# An antibody Fv against a bacterial GIY-YIG nuclease family protein

Target sequence: MDRKEMIRQYKETPRPAGVFVVRHRPSGRSLLGSSPDAPAMLNRIRAQLRMRGHPNKELQRDWNGGGADQFDFEVVDLLDEFEGPDLDVAAELEELEAVWREELGVEGAASY

Starting Fv: VH: EVQLQQSGPELVKPGASVKVSCKASGYFFKFDREYWVKQNHGESLEWIAYIRLSEGYAFYNQKFQGKATVTLDKSSSTAFMHLNSLTSEDSAVYYCARQIRSKLFWGQGTLVTVSA VL: QAVVTQESALTTSPGETVTLTCRSSTGAEISSYIVNWVQEKPDHLFSGLIGVGNIKFPGVPARFSGSLTGDKAVLTITGAQTEDEAIYFCALLSSSRWVFGGGTKLTVL

Predicted starting complex, target first:
Amino acid sequence: MDRKEMIRQYKETPRPAGVFVVRHRPSGRSLLGSSPDAPAMLNRIRAQLRMRGHPNKELQRDWNGGGADQFDFEVVDLLDEFEGPDLDVAAELEELEAVWREELGVEGAASY
Amino acid sequence: EVQLQQSGPELVKPGASVKVSCKASGYFFKFDREYWVKQNHGESLEWIAYIRLSEGYAFYNQKFQGKATVTLDKSSSTAFMHLNSLTSEDSAVYYCARQIRSKLFWGQGTLVTVSA
Amino acid sequence: QAVVTQESALTTSPGETVTLTCRSSTGAEISSYIVNWVQEKPDHLFSGLIGVGNIKFPGVPARFSGSLTGDKAVLTITGAQTEDEAIYFCALLSSSRWVFGGGTKLTVL
Repeated sequence: MDRKEMIRQYKETPRPAGVFVVRHRPSGRSLLGSSPDAPAMLNRIRAQLRMRGHPNKELQRDWNGGGADQFDFEVVDLLDEFEGPDLDVAAELEELEAVWREELGVEGAASY
Repeated sequence: EVQLQQSGPELVKPGASVKVSCKASGYFFKFDREYWVKQNHGESLEWIAYIRLSEGYAFYNQKFQGKATVTLDKSSSTAFMHLNSLTSEDSAVYYCARQIRSKLFWGQGTLVTVSA
Repeated sequence: QAVVTQESALTTSPGETVTLTCRSSTGAEISSYIVNWVQEKPDHLFSGLIGVGNIKFPGVPARFSGSLTGDKAVLTITGAQTEDEAIYFCALLSSSRWVFGGGTKLTVL
């Protein structure tokens, strides 16, 4: 691998844009969302819950009551690695999130 | 249950090409994908490529770029994988695996044997 | 490129609970990957077991369950049966690329 290729690969490491879920197993409730960096968002949410600072009060309450062992943190899908600046990542994420919200049934009482 | 039907086994000579088909019943959503997987002699699995079912865009494992070409015929719900310039190292069982919503369904496999 | 590590072989008895593990050689949190479990029975018969969201495929018995814990994905068979003797692959998706483990051969005696 030549030096120009090494520099290009380093600079072009893609962020895993996608849809994630935080699932509370006992209640069946989930927080589903999307992010330009889904694994990083899951780590942020986990840290917020540990510090009792997550903005969703119902999720925080269930975390405080049952602890981390009751929760699954999962990336459920990723955007494809399309090239070019014309991709509206936010619009694609919103659309992908809607698909997975329906597929996983994360609506109404099943949602945080 | 979704069933994926692959084309039958192929016996070909070195330097030839082969085209494996994979037909599935049902409807797919925008973000659904179909993957192609190689099962080597040592039974290890290796992904080759996938195709985005709504647009027909293909994405390749770098190792198989130039070797494999994946296409989709939406009207027949049939995907194809073309392998070119075959050598004995390409002898394997090839699978399609179609993502339909949250689930990945596997075809029955297609044995490709490259023999002089 | 990440290497996916699974136990090469496990032996259990009918009725016992057995756990199969899957992890990335990078030590990354398993939540950074989309995880699938696939069963291979004799004659190269591949069947999906557990997909995204710990959703079991149609016809998969209740004794199969999946979980994600720290740096590993776990497949649990609660009350193993002789028909569960198979090779179990995990597959991790990262950056739109599947990486397969080497498979765990489960023997049920």

The site on this GIY-YIG nuclease family protein mixed acidic and hydrophobic residues. A target strand carrying Glu74, Val75, Val76 and Asp77 led into a loop with Asp80 and Glu81, while a helical surface presented Leu96, Val99 and Trp100 among Glu92, Glu95 and Glu103.

All structures and outcomes here were computed, and none was tested in the laboratory. Numbering is sequential along each chain, and heavy and light denote the antibody's chains. Each design made one substitution in the parent, the best design up to that point.

## The helical face and the neighbouring strand

Heavy F31E was predicted to impair binding severely and was discarded. In the parent, heavy Phe31 lay against target Glu95, Leu96 and Val99. The variant could not be placed reliably, so its contacts were unknown, but a carboxylate was probably a poor replacement for a ring covering hydrophobic surface.

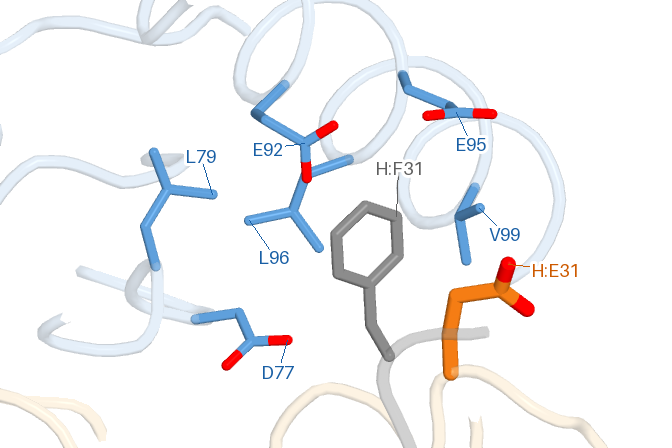
Heavy F31E is laid onto the parent's pose, with the old side chain gray, the new one orange and target residues, including Glu95, Leu96 and Val99, blue. These views use one predicted model apiece and draw its polar contacts as dashes; only those that persist from model to model count as bonds in the text.

With light I34V, predicted affinity was higher, and this design became the parent. The smaller valine kept touching target Val75 and Asp77 but no longer reached Val76. Heavy Ser102 exchanged its side-chain hydrogen bond to target Glu103 for bonds to Asp77 and the Val76 backbone, and heavy Arg101 came against target Trp100. Heavy Arg33 lost its salt bridge to target Asp77, and heavy Phe59 its contact with target Asp80. Trimming the side chain may have let CDR-H3 settle better against the strand.

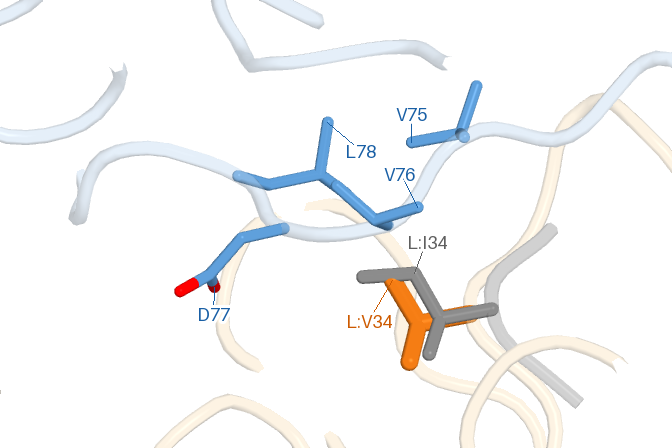
Light I34V is shown with target Val75, Val76, Asp77 and Leu78.

Heavy S102L gave a far lower predicted affinity and was dropped. The serine had rested against target Trp100 while hydrogen bonding to Asp77 and the Val76 backbone. No dependable pose emerged for the variant. Leucine is bulkier and lacks a hydroxyl, and either difference could have been responsible.

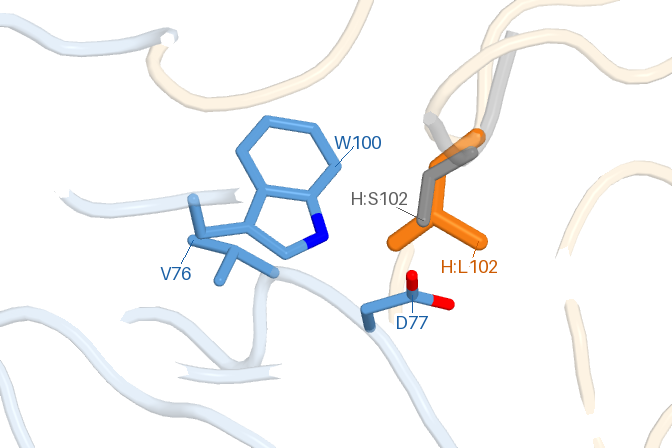
Heavy S102L is shown with target Val76, Asp77 and Trp100.

Heavy Q99K was predicted to improve binding and was carried forward. Glutamine had only grazed target Asp77, whereas lysine formed a salt bridge with it. Pairing this carboxylate with a positive charge probably outweighed the loss of heavy Arg33's hydrogen bond to the target Leu78 backbone and of heavy Arg52's packing against target Asp80.

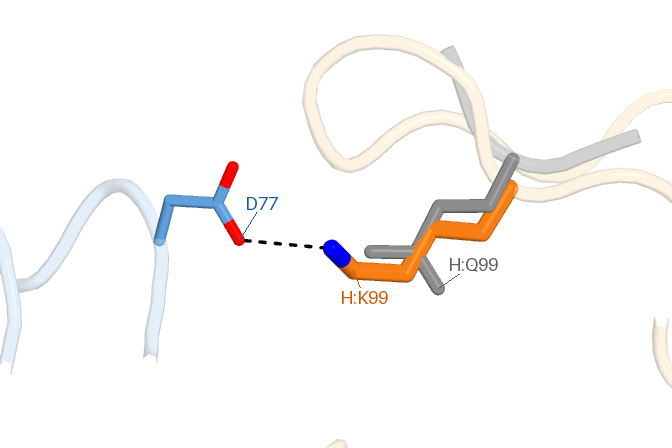
Heavy Q99K is shown with target Asp77.

## The CDR1 loops of both chains

Predicted affinity was far lower with heavy K30D, so the parent stayed. Lysine had formed salt bridges with target Glu92 and Glu95, but aspartate found no stable partner and was probably repelled by them. Heavy Phe31 also lost contact with target Val99, and heavy Tyr50 with target Asp80. New contacts from light Ile55 to target Leu104 and from light Ser96 to target Glu81 did not compensate.

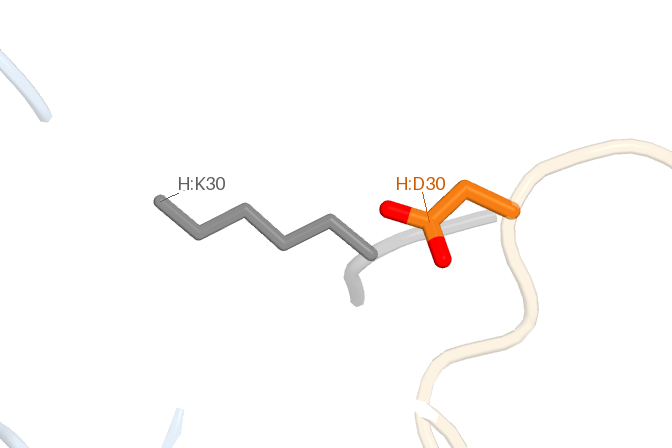
Heavy K30D is shown with the parent laid onto the new pose and no target residue near enough to draw.

Heavy R33K was predicted to impair binding and was not kept. Like arginine, lysine lay against target Asp80 and formed a salt bridge with it. Heavy Arg52 even regained its packing there, and light Ser96 touched target Glu81. The contacts did not explain the decline.

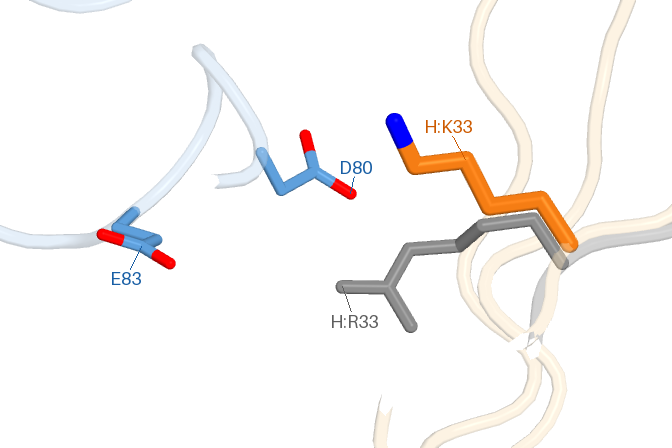
Heavy R33K is shown with target Asp80 and Glu83.

Light S32N left predicted affinity about the same, and the parent was retained. Both side chains rested against target Pro39. Light Ser31 gained hydrogen bonds to target Arg46 and the Phe73 backbone, and light Val34 reached target Val76, showing that extra modelled contacts need not make a better design.

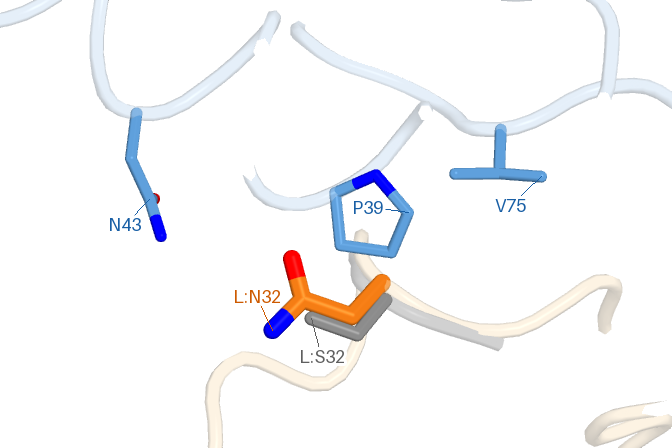
Light S32N is shown with target Pro39, Asn43 and Val75.

## The CDR3 loops of both chains

Heavy S102F was predicted to impair binding greatly and was rejected. The ring spread across target Leu96, Val99, Trp100 and Glu103, but serine's hydrogen bonds to the strand disappeared. So did heavy Lys99's salt bridge to target Asp77 and heavy Arg101's packing against target Val99 and Trp100. In exchange, heavy Phe29 touched target Val99 and heavy Lys103 paired with target Glu103. Together with the leucine result, this suggested that the position needed a small side chain able to hydrogen bond.

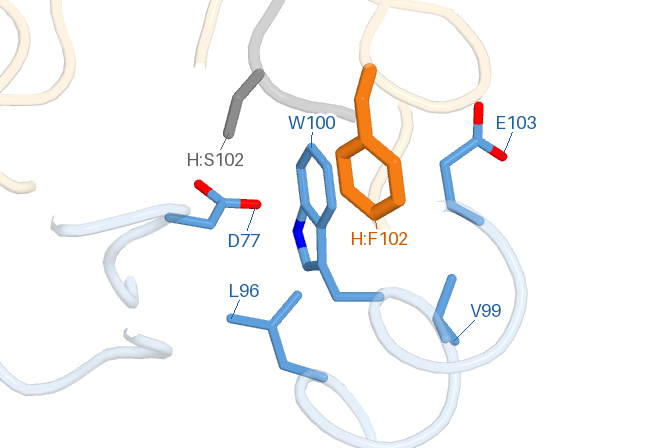
Heavy S102F is shown with target Asp77, Leu96, Val99, Trp100 and Glu103, with the parent laid onto the new pose.

With light S96E, predicted affinity was lower, and serine was kept. Its hydrogen bond to target Asp80 gave way to a glutamate pressed against target Asp80 and Glu81. Repulsion between these carboxylates was the likely cost.

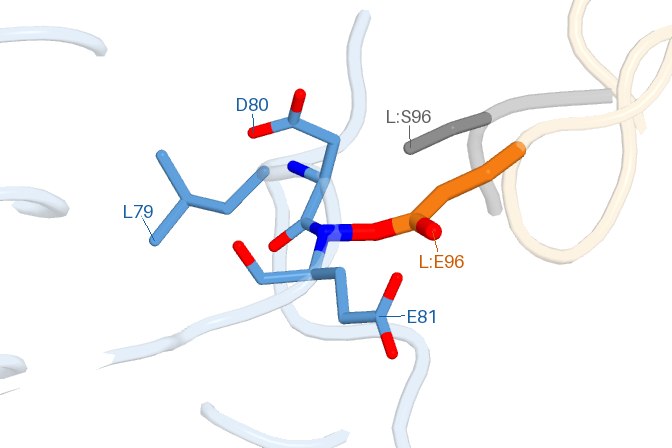
Light S96E is shown with target Leu79, Asp80 and Glu81.

Heavy R101T lowered predicted affinity sharply and was discarded. Arginine had stretched along target Val99, Trp100 and Glu103, forming a salt bridge with the last. Threonine still touched Trp100 and Glu103 but lost Val99 and the charge pair, while heavy Ser102 lost its hydrogen bonds to the strand. The long, positive side chain apparently both gripped the helix and helped position its neighbour.

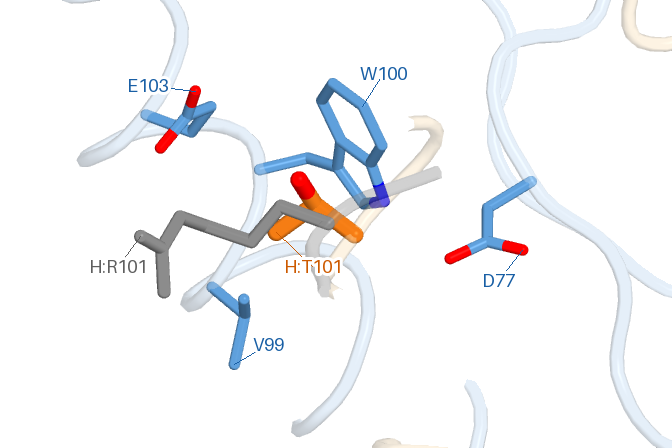
Heavy R101T is shown with target Asp77, Val99, Trp100 and Glu103.

## The flanks of the helix and strand

Heavy F31K was predicted to impair binding heavily, leaving the parent in place. Lysine gave up the ring's packing against target Glu95, Leu96 and Val99 for salt bridges with Glu92 and Glu95. Heavy Lys30 lost those same partners, so the new bridges merely replaced existing ones. Since either charge fared badly at heavy position 31, hydrophobic packing was probably what mattered there.

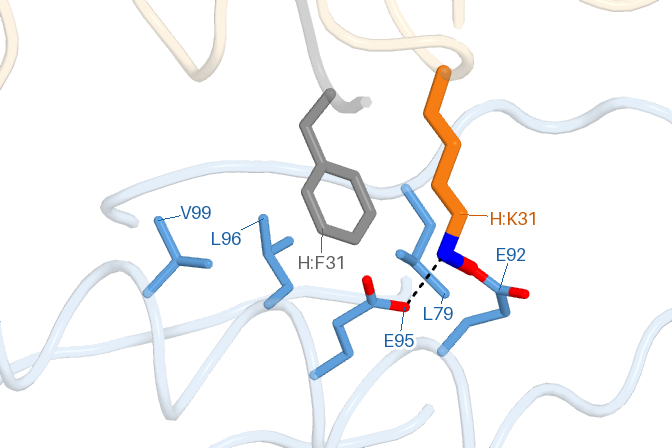
Heavy F31K is shown with target Leu79, Glu92, Glu95, Leu96 and Val99.

Light S31A made little difference to predicted affinity and was not adopted. The hydrogen bond to target Val75 survived, as expected for a bond between backbones. Alanine added a contact with target Glu74, while light Val34 lost its contact with target Val75. The serine hydroxyl appeared dispensable.

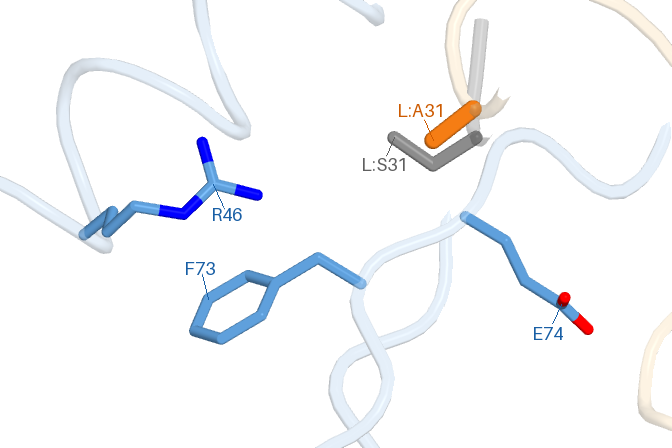
Light S31A is shown with target Arg46, Phe73 and Glu74.

Light G53L gave a higher predicted affinity and became the parent. Glycine had offered only a backbone hydrogen bond to target Glu74. Leucine kept it, added a backbone bond to target Arg23, and nestled among target Val21, Arg23, Glu74, Val76 and Leu104. Light Val34 also reached target Val76. The gain probably came from covering nonpolar surface that glycine had left unused.

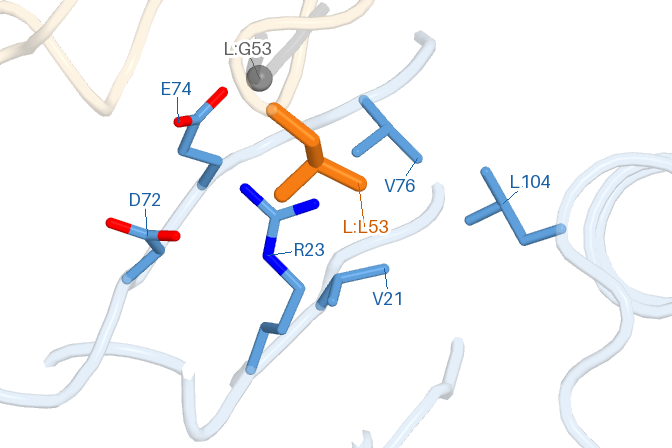
Light G53L is shown with target Val21, Arg23, Glu74, Val76 and Leu104.

## CDR-L3 and the acidic loop

Predicted affinity was essentially unchanged by light R97H, and arginine stayed. Histidine lost the salt bridge to target Glu81 and made no lasting contact. Elsewhere, heavy Arg33 traded its salt bridge with target Asp80 for packing there and a hydrogen bond to the target Leu78 backbone. Heavy Phe31 reached target Leu79, and light Val34 lost target Val76. Either the Glu81 bridge contributed little or these shifts offset its loss.

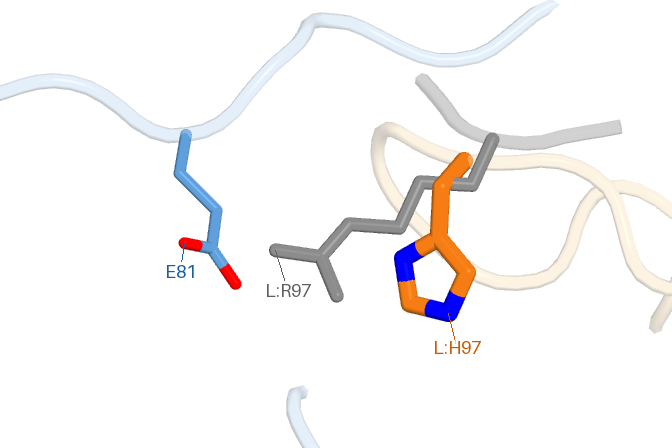
Light R97H is shown with target Glu81.

Light S95A was predicted neither to improve nor to impair binding appreciably, and was not carried forward. Serine and alanine both sat against target Glu81, suggesting that this contact did not need the hydroxyl.

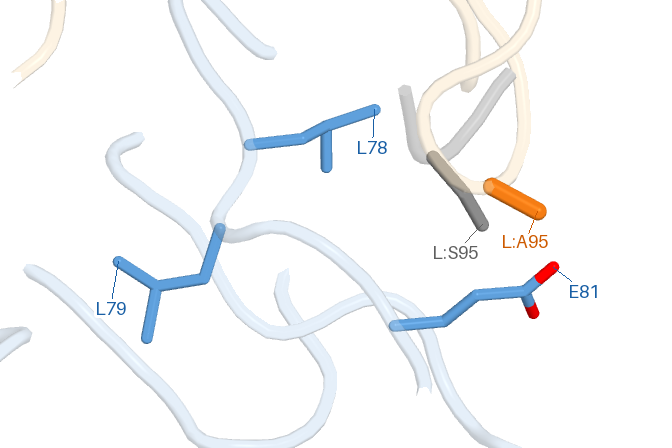
Light S95A is shown with target Leu78, Leu79 and Glu81.

## The interface as a whole

The best design combined light I34V, heavy Q99K and light G53L. Its predicted affinity was far higher than that of the starting Fv, and its interface was modelled with confidence.

Final Fv: VH: EVQLQQSGPELVKPGASVKVSCKASGYFFKFDREYWVKQNHGESLEWIAYIRLSEGYAFYNQKFQGKATVTLDKSSSTAFMHLNSLTSEDSAVYYCARKIRSKLFWGQGTLVTVSA VL: QAVVTQESALTTSPGETVTLTCRSSTGAEISSYVVNWVQEKPDHLFSGLIGVLNIKFPGVPARFSGSLTGDKAVLTITGAQTEDEAIYFCALLSSSRWVFGGGTKLTVL

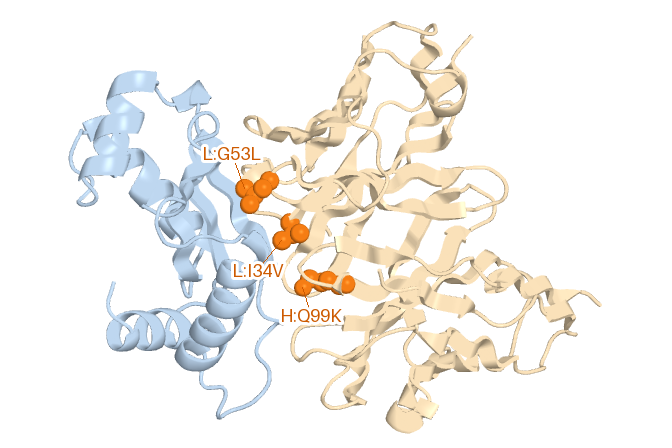
The whole final complex is shown with the target pale blue, the antibody pale orange and the side chains that differ from the start as orange spheres.

The predictions favored positive side chains opposite the target's acids: heavy Lys30 at Glu92 and Glu95, heavy Lys99 at Asp77, and heavy Arg101 at Glu103. At target Asp80 they preferred heavy Arg33 to lysine and light Ser96 to glutamate. Heavy Tyr50 and Arg52 also engaged that aspartate but were never varied.

They also favored hydrophobic side chains matched to the available space: heavy Phe31 over target Leu96 and Val99, light Leu53 among target Val21, Val76 and Leu104, and the compact light Val34 along the strand. Between strand and helix, they called for the small, hydrogen-bonding heavy Ser102. Light positions 31, 32, 95 and 97 each tolerated the one substitution tried.

The changes to avoid, by these predictions, were acidic side chains beside target carboxylates, either charge at heavy position 31, a short neutral replacement for heavy Arg101, and hydrophobic bulk at heavy position 102.